# Editing a minibinder against a bacterial decarboxylase

The starting design was a 64-residue minibinder, with an N-terminal strand and three helices, modelled on bacterial 2-oxo-4-hydroxy-4-carboxy-5-ureidoimidazoline decarboxylase.

Starting binder: MEVIMTKEQFEKLIVLPGKMFYEAPYMSEEEIFKIFKKAFPEFSDEEILALTKEYKKGIKKHYQ

Target: MQTMTAPMIAPLRLEDVNALSERAFVELLGEVFEHSPWVASRAFAARPFADISALHTAMVHEMQRANQAEKLALLCAHPELAGKAAQRGELTSASTQEQSRAGLNALNPQEMQRITDLNTAYRARHGFPFIVCVGQHTKDSIFSVFAQRVANAPAQEQVEALSQVTAIALLRLNKLISH

The binder's strand paired with the target's N-terminal strand. Its first helix ran across target P7, L12, L20 and A24 and reached target S93, while its other two helices met the target loop from I9 to P11.

Every structure and binding outcome here was predicted from a modelled interface, and none was measured. Each step applied edits to the best design so far, and residues belong to the binder unless marked as the target's.

## Step 1: E11H

E11, in the first helix, lay against target L20 and A24 and hydrogen-bonded to target S21, including its backbone. Predicted binding after E11H was far worse than that of the starting design. The variant could not be placed reliably, perhaps because an imidazole cannot reproduce a carboxylate's hydrogen bonds.

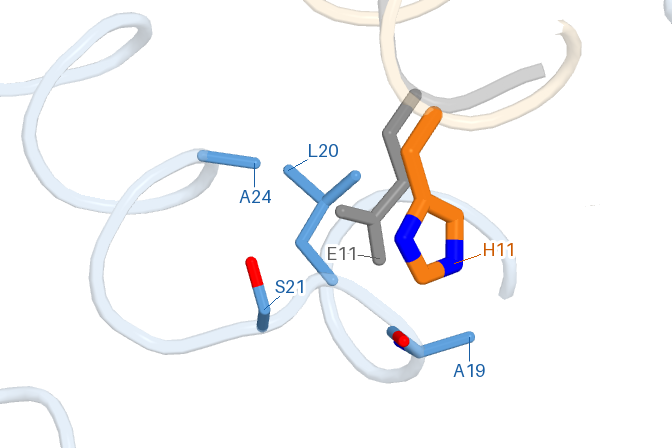
E11H near target L20, S21 and A24, with the old side chain gray, the new one orange and target residues blue. Only one of the repeated predictions is pictured each time, with dashes for its possible hydrogen bonds; the description keeps to bonds found in a majority of the models.

## Step 2: V3M/F10W

V3, in the strand, made a backbone hydrogen bond with target A6, and F10, in the first helix, rested on target M4, P7 and D16. With V3M/F10W, predicted binding moved upward, and both edits were carried forward.

M3 kept the backbone bond. W10 retained the old contacts, reached target A19 and hydrogen-bonded to the backbone of target T5. The larger ring and its NH donor offered a plausible explanation, though this step did not separate the edits.

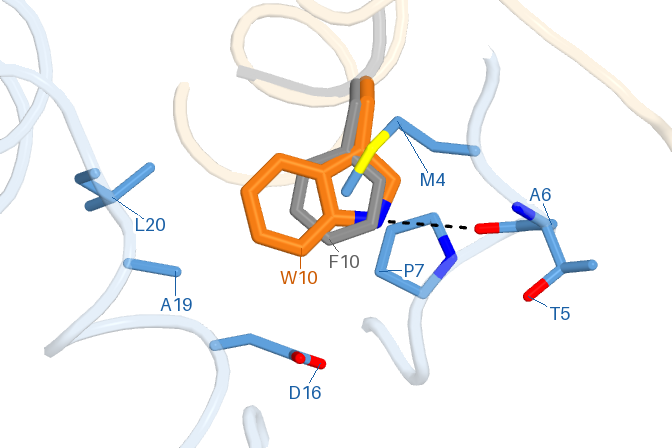
F10W among target M4, T5, P7, D16 and A19.

## Step 3: W10F/I14V

W10 bridged the target's strand and the helix beyond it, while I14, one turn along, touched target P7, L12 and L20. For W10F/I14V, the computed result was near parity with the best design so far, which stayed in place. F10 lacked the bond to target T5 but kept the packing, and V14 reached the same partners as isoleucine. That preserved hydrophobic surface may have been enough.

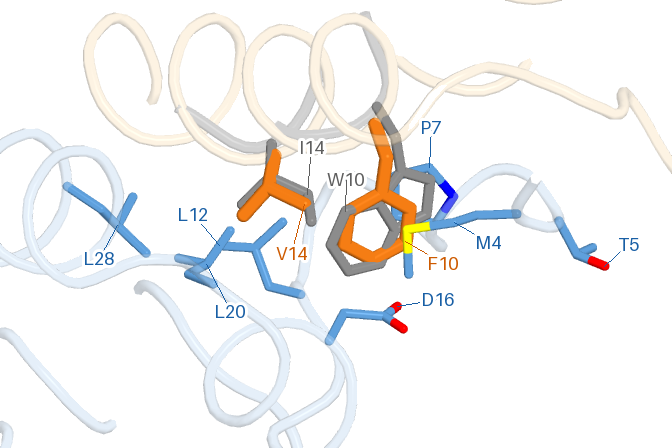
W10F and I14V beside target M4, P7, L12 and L20.

## Step 4: W10R

The indole of W10 covered target M4, P7, D16 and A19. Here W10R kept predicted binding about steady and was not adopted. Arginine still lay against target M4 and P7, bonded to the backbone of target T5 and added a salt bridge to target D16, while the strand pairing shifted. Its long stem and hydrogen-donating tip apparently stood in for the indole.

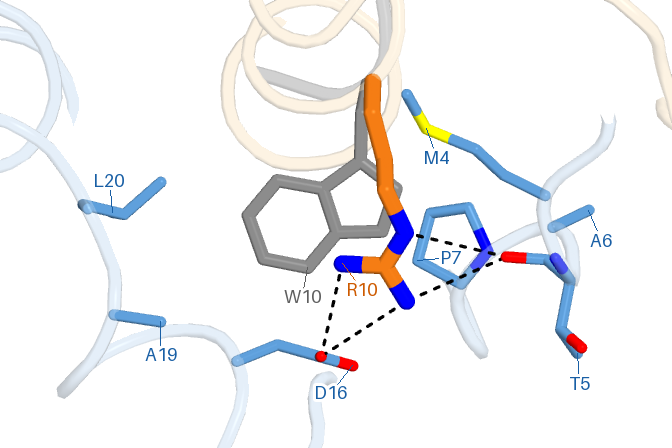
W10R with target M4, T5, P7 and D16.

## Step 5: W10L/L13I

W10 and its helical neighbour L13 shared target P7, and L13 also touched target I9. Per the model, W10L/L13I lowered affinity sharply. L10 touched only target Q2 and M4, with no bond to target T5, and I13 merely grazed its partners. Both side chains seemed to fit the target loop less closely, so neither could be blamed alone.

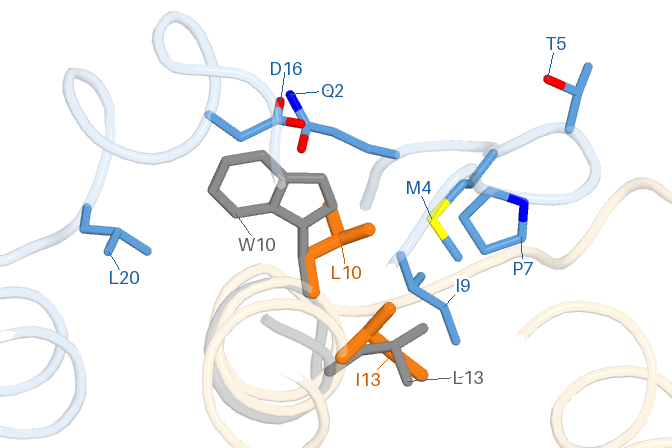
W10L and L13I near target Q2, M4, P7 and I9.

## Step 6: L13K/E23G

L13 leaned on target P7 and I9, and E23, farther along the first helix, hydrogen-bonded to target S93. Modelled binding after L13K/E23G was far worse than that of the best design so far. No dependable complex emerged. A charge against the nonpolar loop could have been responsible, as could a glycine that removed a hydrogen bond and loosened the helix.

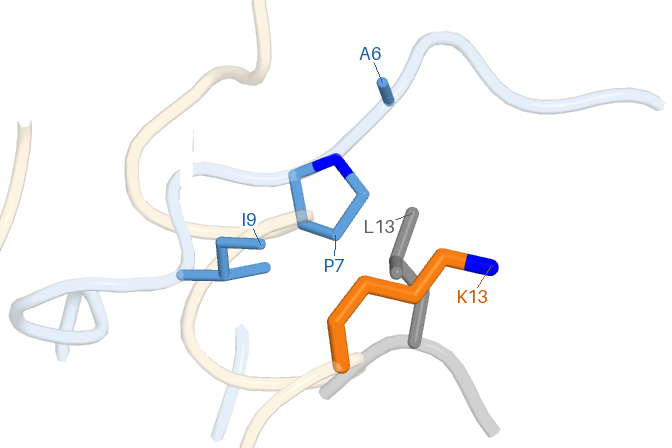
L13K, laid onto the earlier design's pose, beside target A6, P7 and I9.

## Step 7: E11D

E11 held target S21 through hydrogen bonds, flanked by target L20 and A24. The predicted direction for binding with E11D was upward, and the edit joined V3M/F10W in the best design so far.

Aspartate kept the same local contacts with a side chain one methylene shorter. The strand also changed register, with M1 replacing M3 opposite target A6 and E2 bonding to target T5. The shorter acid may have seated the helix more snugly. A similar strand shift had brought no gain in step 4.

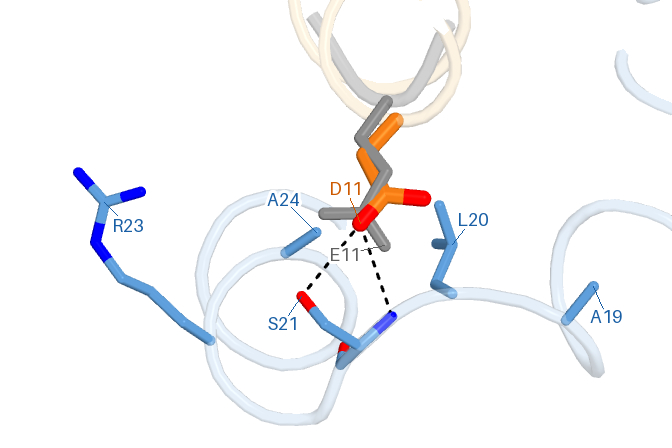
E11D beside target L20, S21, R23 and A24.

## Step 8: W10F

With D11 in place, W10 still touched target M4, P7, D16 and A19 and bonded to the backbone of target T5. For W10F alone, the result was a loss in predicted binding. Phenylalanine gave up both the hydrogen bond and target P7, and E2 lost contacts with target T5. This suggested that the indole mattered in this background, although phenylalanine had been tolerated alongside E11 and V14.

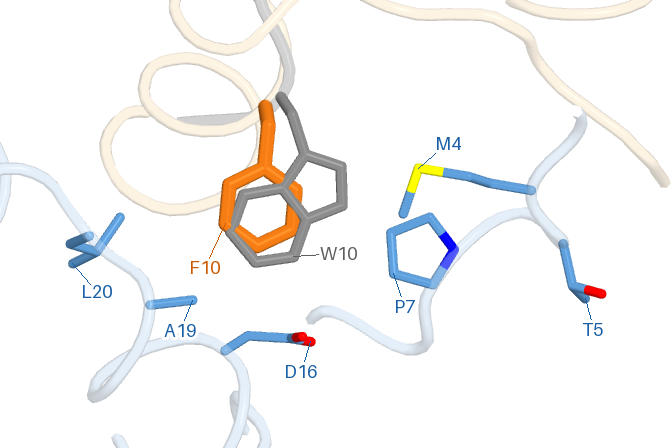
W10F among target M4, T5, P7, D16 and A19.

## Step 9: H62V

H62, in the third helix, rested on target P11. H62V left computed binding essentially steady, and histidine was retained. Valine touched the same proline, so modest packing seemed sufficient here. New contacts elsewhere, including F21 with target L176, brought no net benefit.

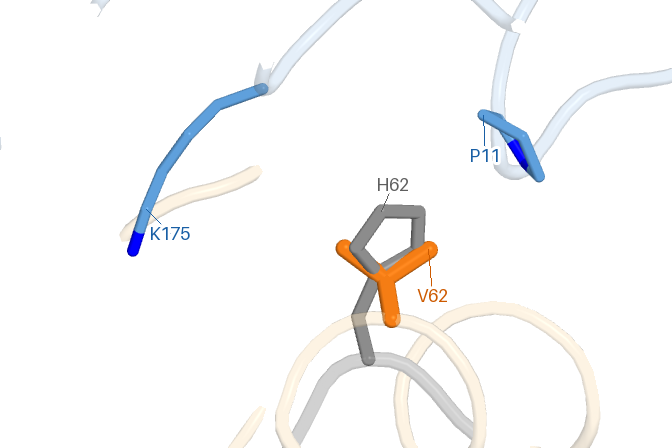
H62V near target P11 and K175.

## Step 10: F36V

F36 reached from the second helix to target I9. According to the model, F36V greatly reduced affinity. Valine made no lasting contact with the target, and the strand lost backbone bonds to target M4 and A6. The ring was probably needed to span the distance to target I9, and may also have braced the binder's helices.

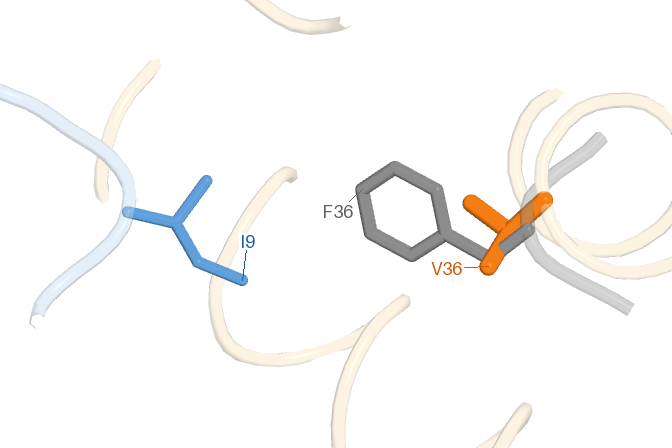
F36V beside target I9.

## Step 11: Y55K

Y55, in the third helix, lay over target I9 and A10. Binding after Y55K was predicted to be much weaker than that of the best design so far. Lysine still touched both residues, so the local contacts did not explain the drop, although E2 lost contacts with target T3 and T5. A flexible, charged chain may cover this nonpolar patch less well than a ring.

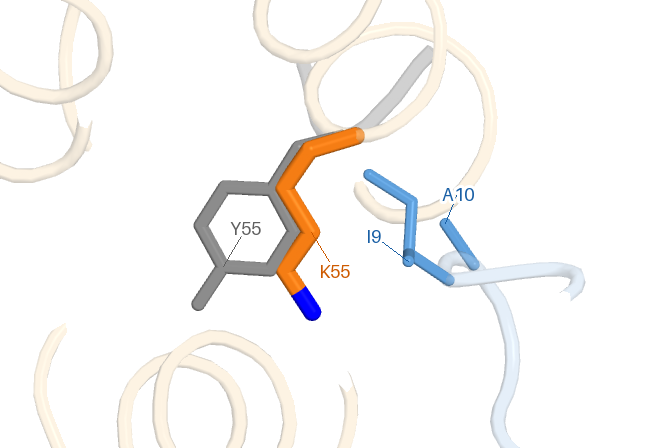
Y55K with target I9 and A10.

## Step 12: M3V/I35E

M3 now paired through its backbone with target M4, whereas I35, in the second helix, had no persistent target partner. With M3V/I35E, predicted binding went steeply downward. V3 paired with target A6 instead, and E35 likewise made no stable contact. The changed pairing or a charge unsettling the binder's fold could have contributed, but the two were not separated.

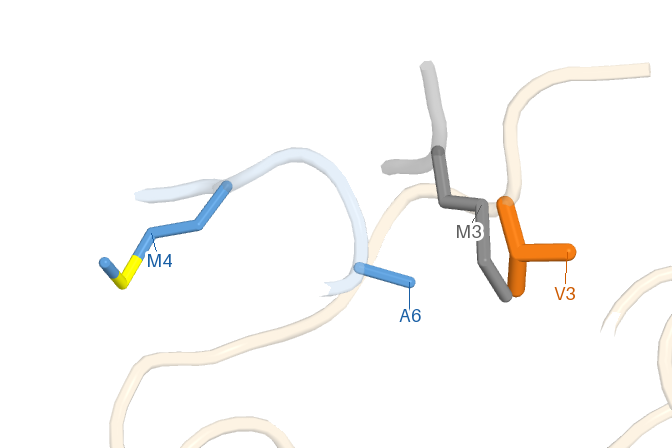
M3V alongside target M4 and A6.

## Step 13: D11H/P17R

D11 hydrogen-bonded to target S21, and P17, also in the first helix, touched target I9. The computed binding result for D11H/P17R was a large loss relative to the best design so far. There was no trustworthy structure to inspect. Histidine at position 11 had fared similarly alone, making it a likely contributor and leaving the arginine's effect unknown.

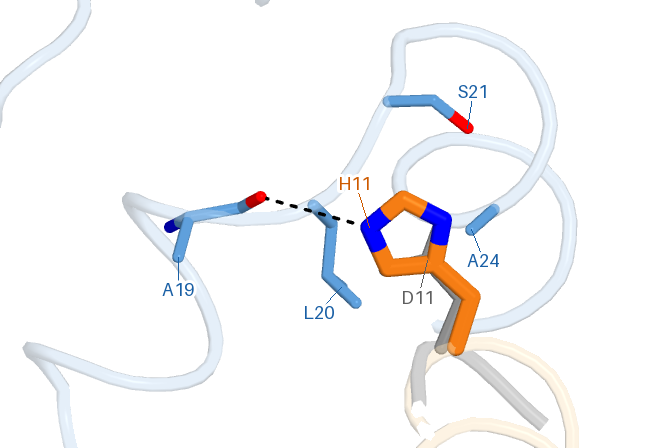
D11H near target A19, L20, S21 and A24.

## Step 14: M1V

M1, just ahead of the strand, shared a backbone hydrogen bond with target A6. Here M1V lowered predicted binding. Valine only brushed that alanine, and E2 lost a hydrogen bond to target T5. Since M1 had bonded through its main chain, the effect was presumably indirect, with the branched side chain altering how the terminus lay.

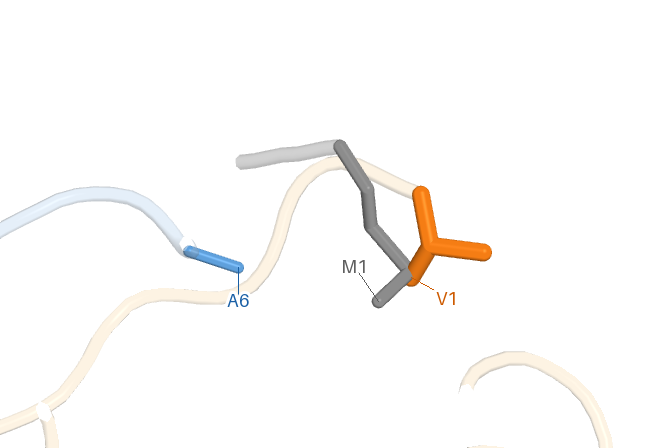
M1V beside target A6.

## Step 15: V15E/Y63S

V15, in the first helix, sat against target A24 and E27, while Y63, near the C-terminus, skimmed target Q97 and R101. Per the model, V15E/Y63S cut affinity severely. The binder found no convincing position. Placing a carboxylate next to target E27 seemed the likelier cause, given how little Y63 touched, but neither edit was tried alone.

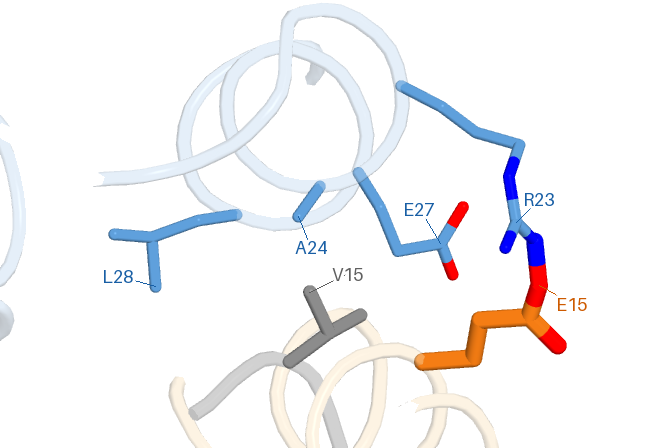
V15E near target A24, E27 and L28.

## Step 16: I14K/Y55I

I14 nestled among target P7, L12, D16 and L20, and Y55 covered target I9 and A10. Expected binding after I14K/Y55I was far poorer than that of the best design so far. The complex was too uncertain to assign contacts. Burying lysine in a mostly hydrophobic site would probably be costly, and removing the aromatic ring may have added to that.

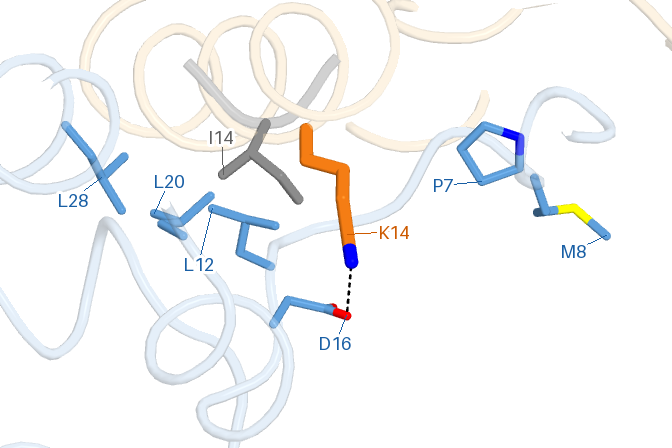
I14K among target P7, L12, D16 and L20.

## Step 17: E23A

E23 hydrogen-bonded to target S93, well away from the paired strands. For E23A, the direction of predicted binding was downward. Alanine scarcely reached the serine, and the strand slipped back to its earlier register. The missing hydrogen bond was the simplest explanation, though the rearrangement may also have counted.

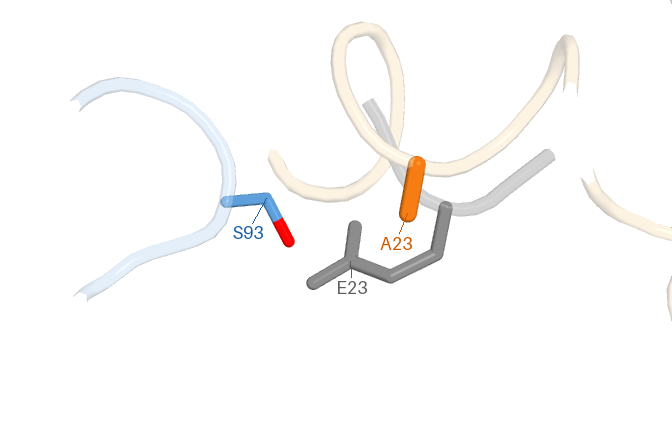
E23A beside target S93.

## Step 18: W10K/G18L

W10 spanned target M4, P7, D16 and A19, while G18, in the first helix, made only glancing contact with target L12, L28 and L176. For W10K/G18L, the result was a heavy loss in modelled binding.

K10 touched only target Q2, L18 pressed against target I9, L12 and L176, and the whole binder moved. Leucine may have wedged the helix out of position, or lysine may have failed to substitute for tryptophan as arginine had.

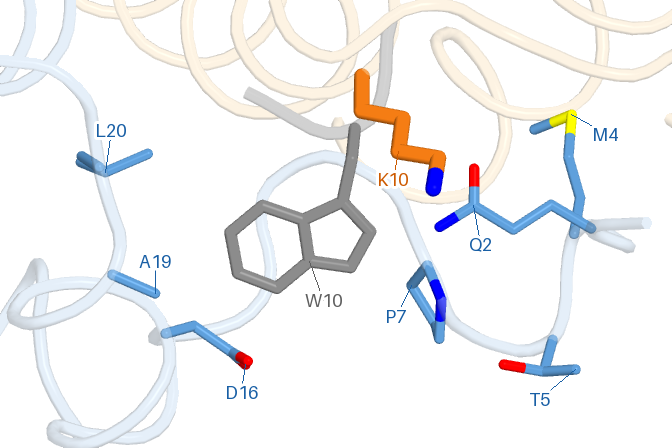
W10K with target Q2, M4, T5, P7 and D16.

## The final design: V3M/F10W/E11D

The best design overall came from step 7. It had a confidently modelled interface and was predicted to bind far better than the start.

Final binder: MEMIMTKEQWDKLIVLPGKMFYEAPYMSEEEIFKIFKKAFPEFSDEEILALTKEYKKGIKKHYQ

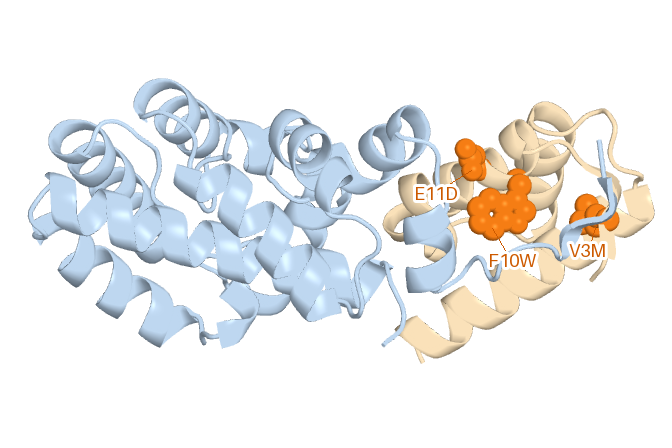
The whole final complex, with the target pale blue, the binder pale orange and the V3M/F10W/E11D side chains as orange spheres.

## What this target wants from a binder

The predictions favored a binder that paired with the target's N-terminal strand and surrounded the following loop with nonpolar side chains. Methionine was preferred to valine at position 1, while the contribution of M3 was never isolated. Around target I9 and A10, single edits supported the aromatic rings of F36 and Y55.

On the first helix, the predictions favored a large side chain at position 10 that could cover target M4 and P7 and donate a hydrogen bond to the backbone of target T5. Tryptophan did this, and arginine matched it in the one background tested. Position 11 was best served by a carboxylate at target S21, aspartate ahead of glutamate, and position 23 by a hydrogen-bond partner for target S93. Position 62 accepted either histidine or valine.

The models argued against histidine at 11, a small side chain at 36 and lysine at 55. More tentatively, because the evidence came from paired edits, they favored keeping positions 13, 14, 15 and 35 hydrophobic and uncharged, and position 18 small.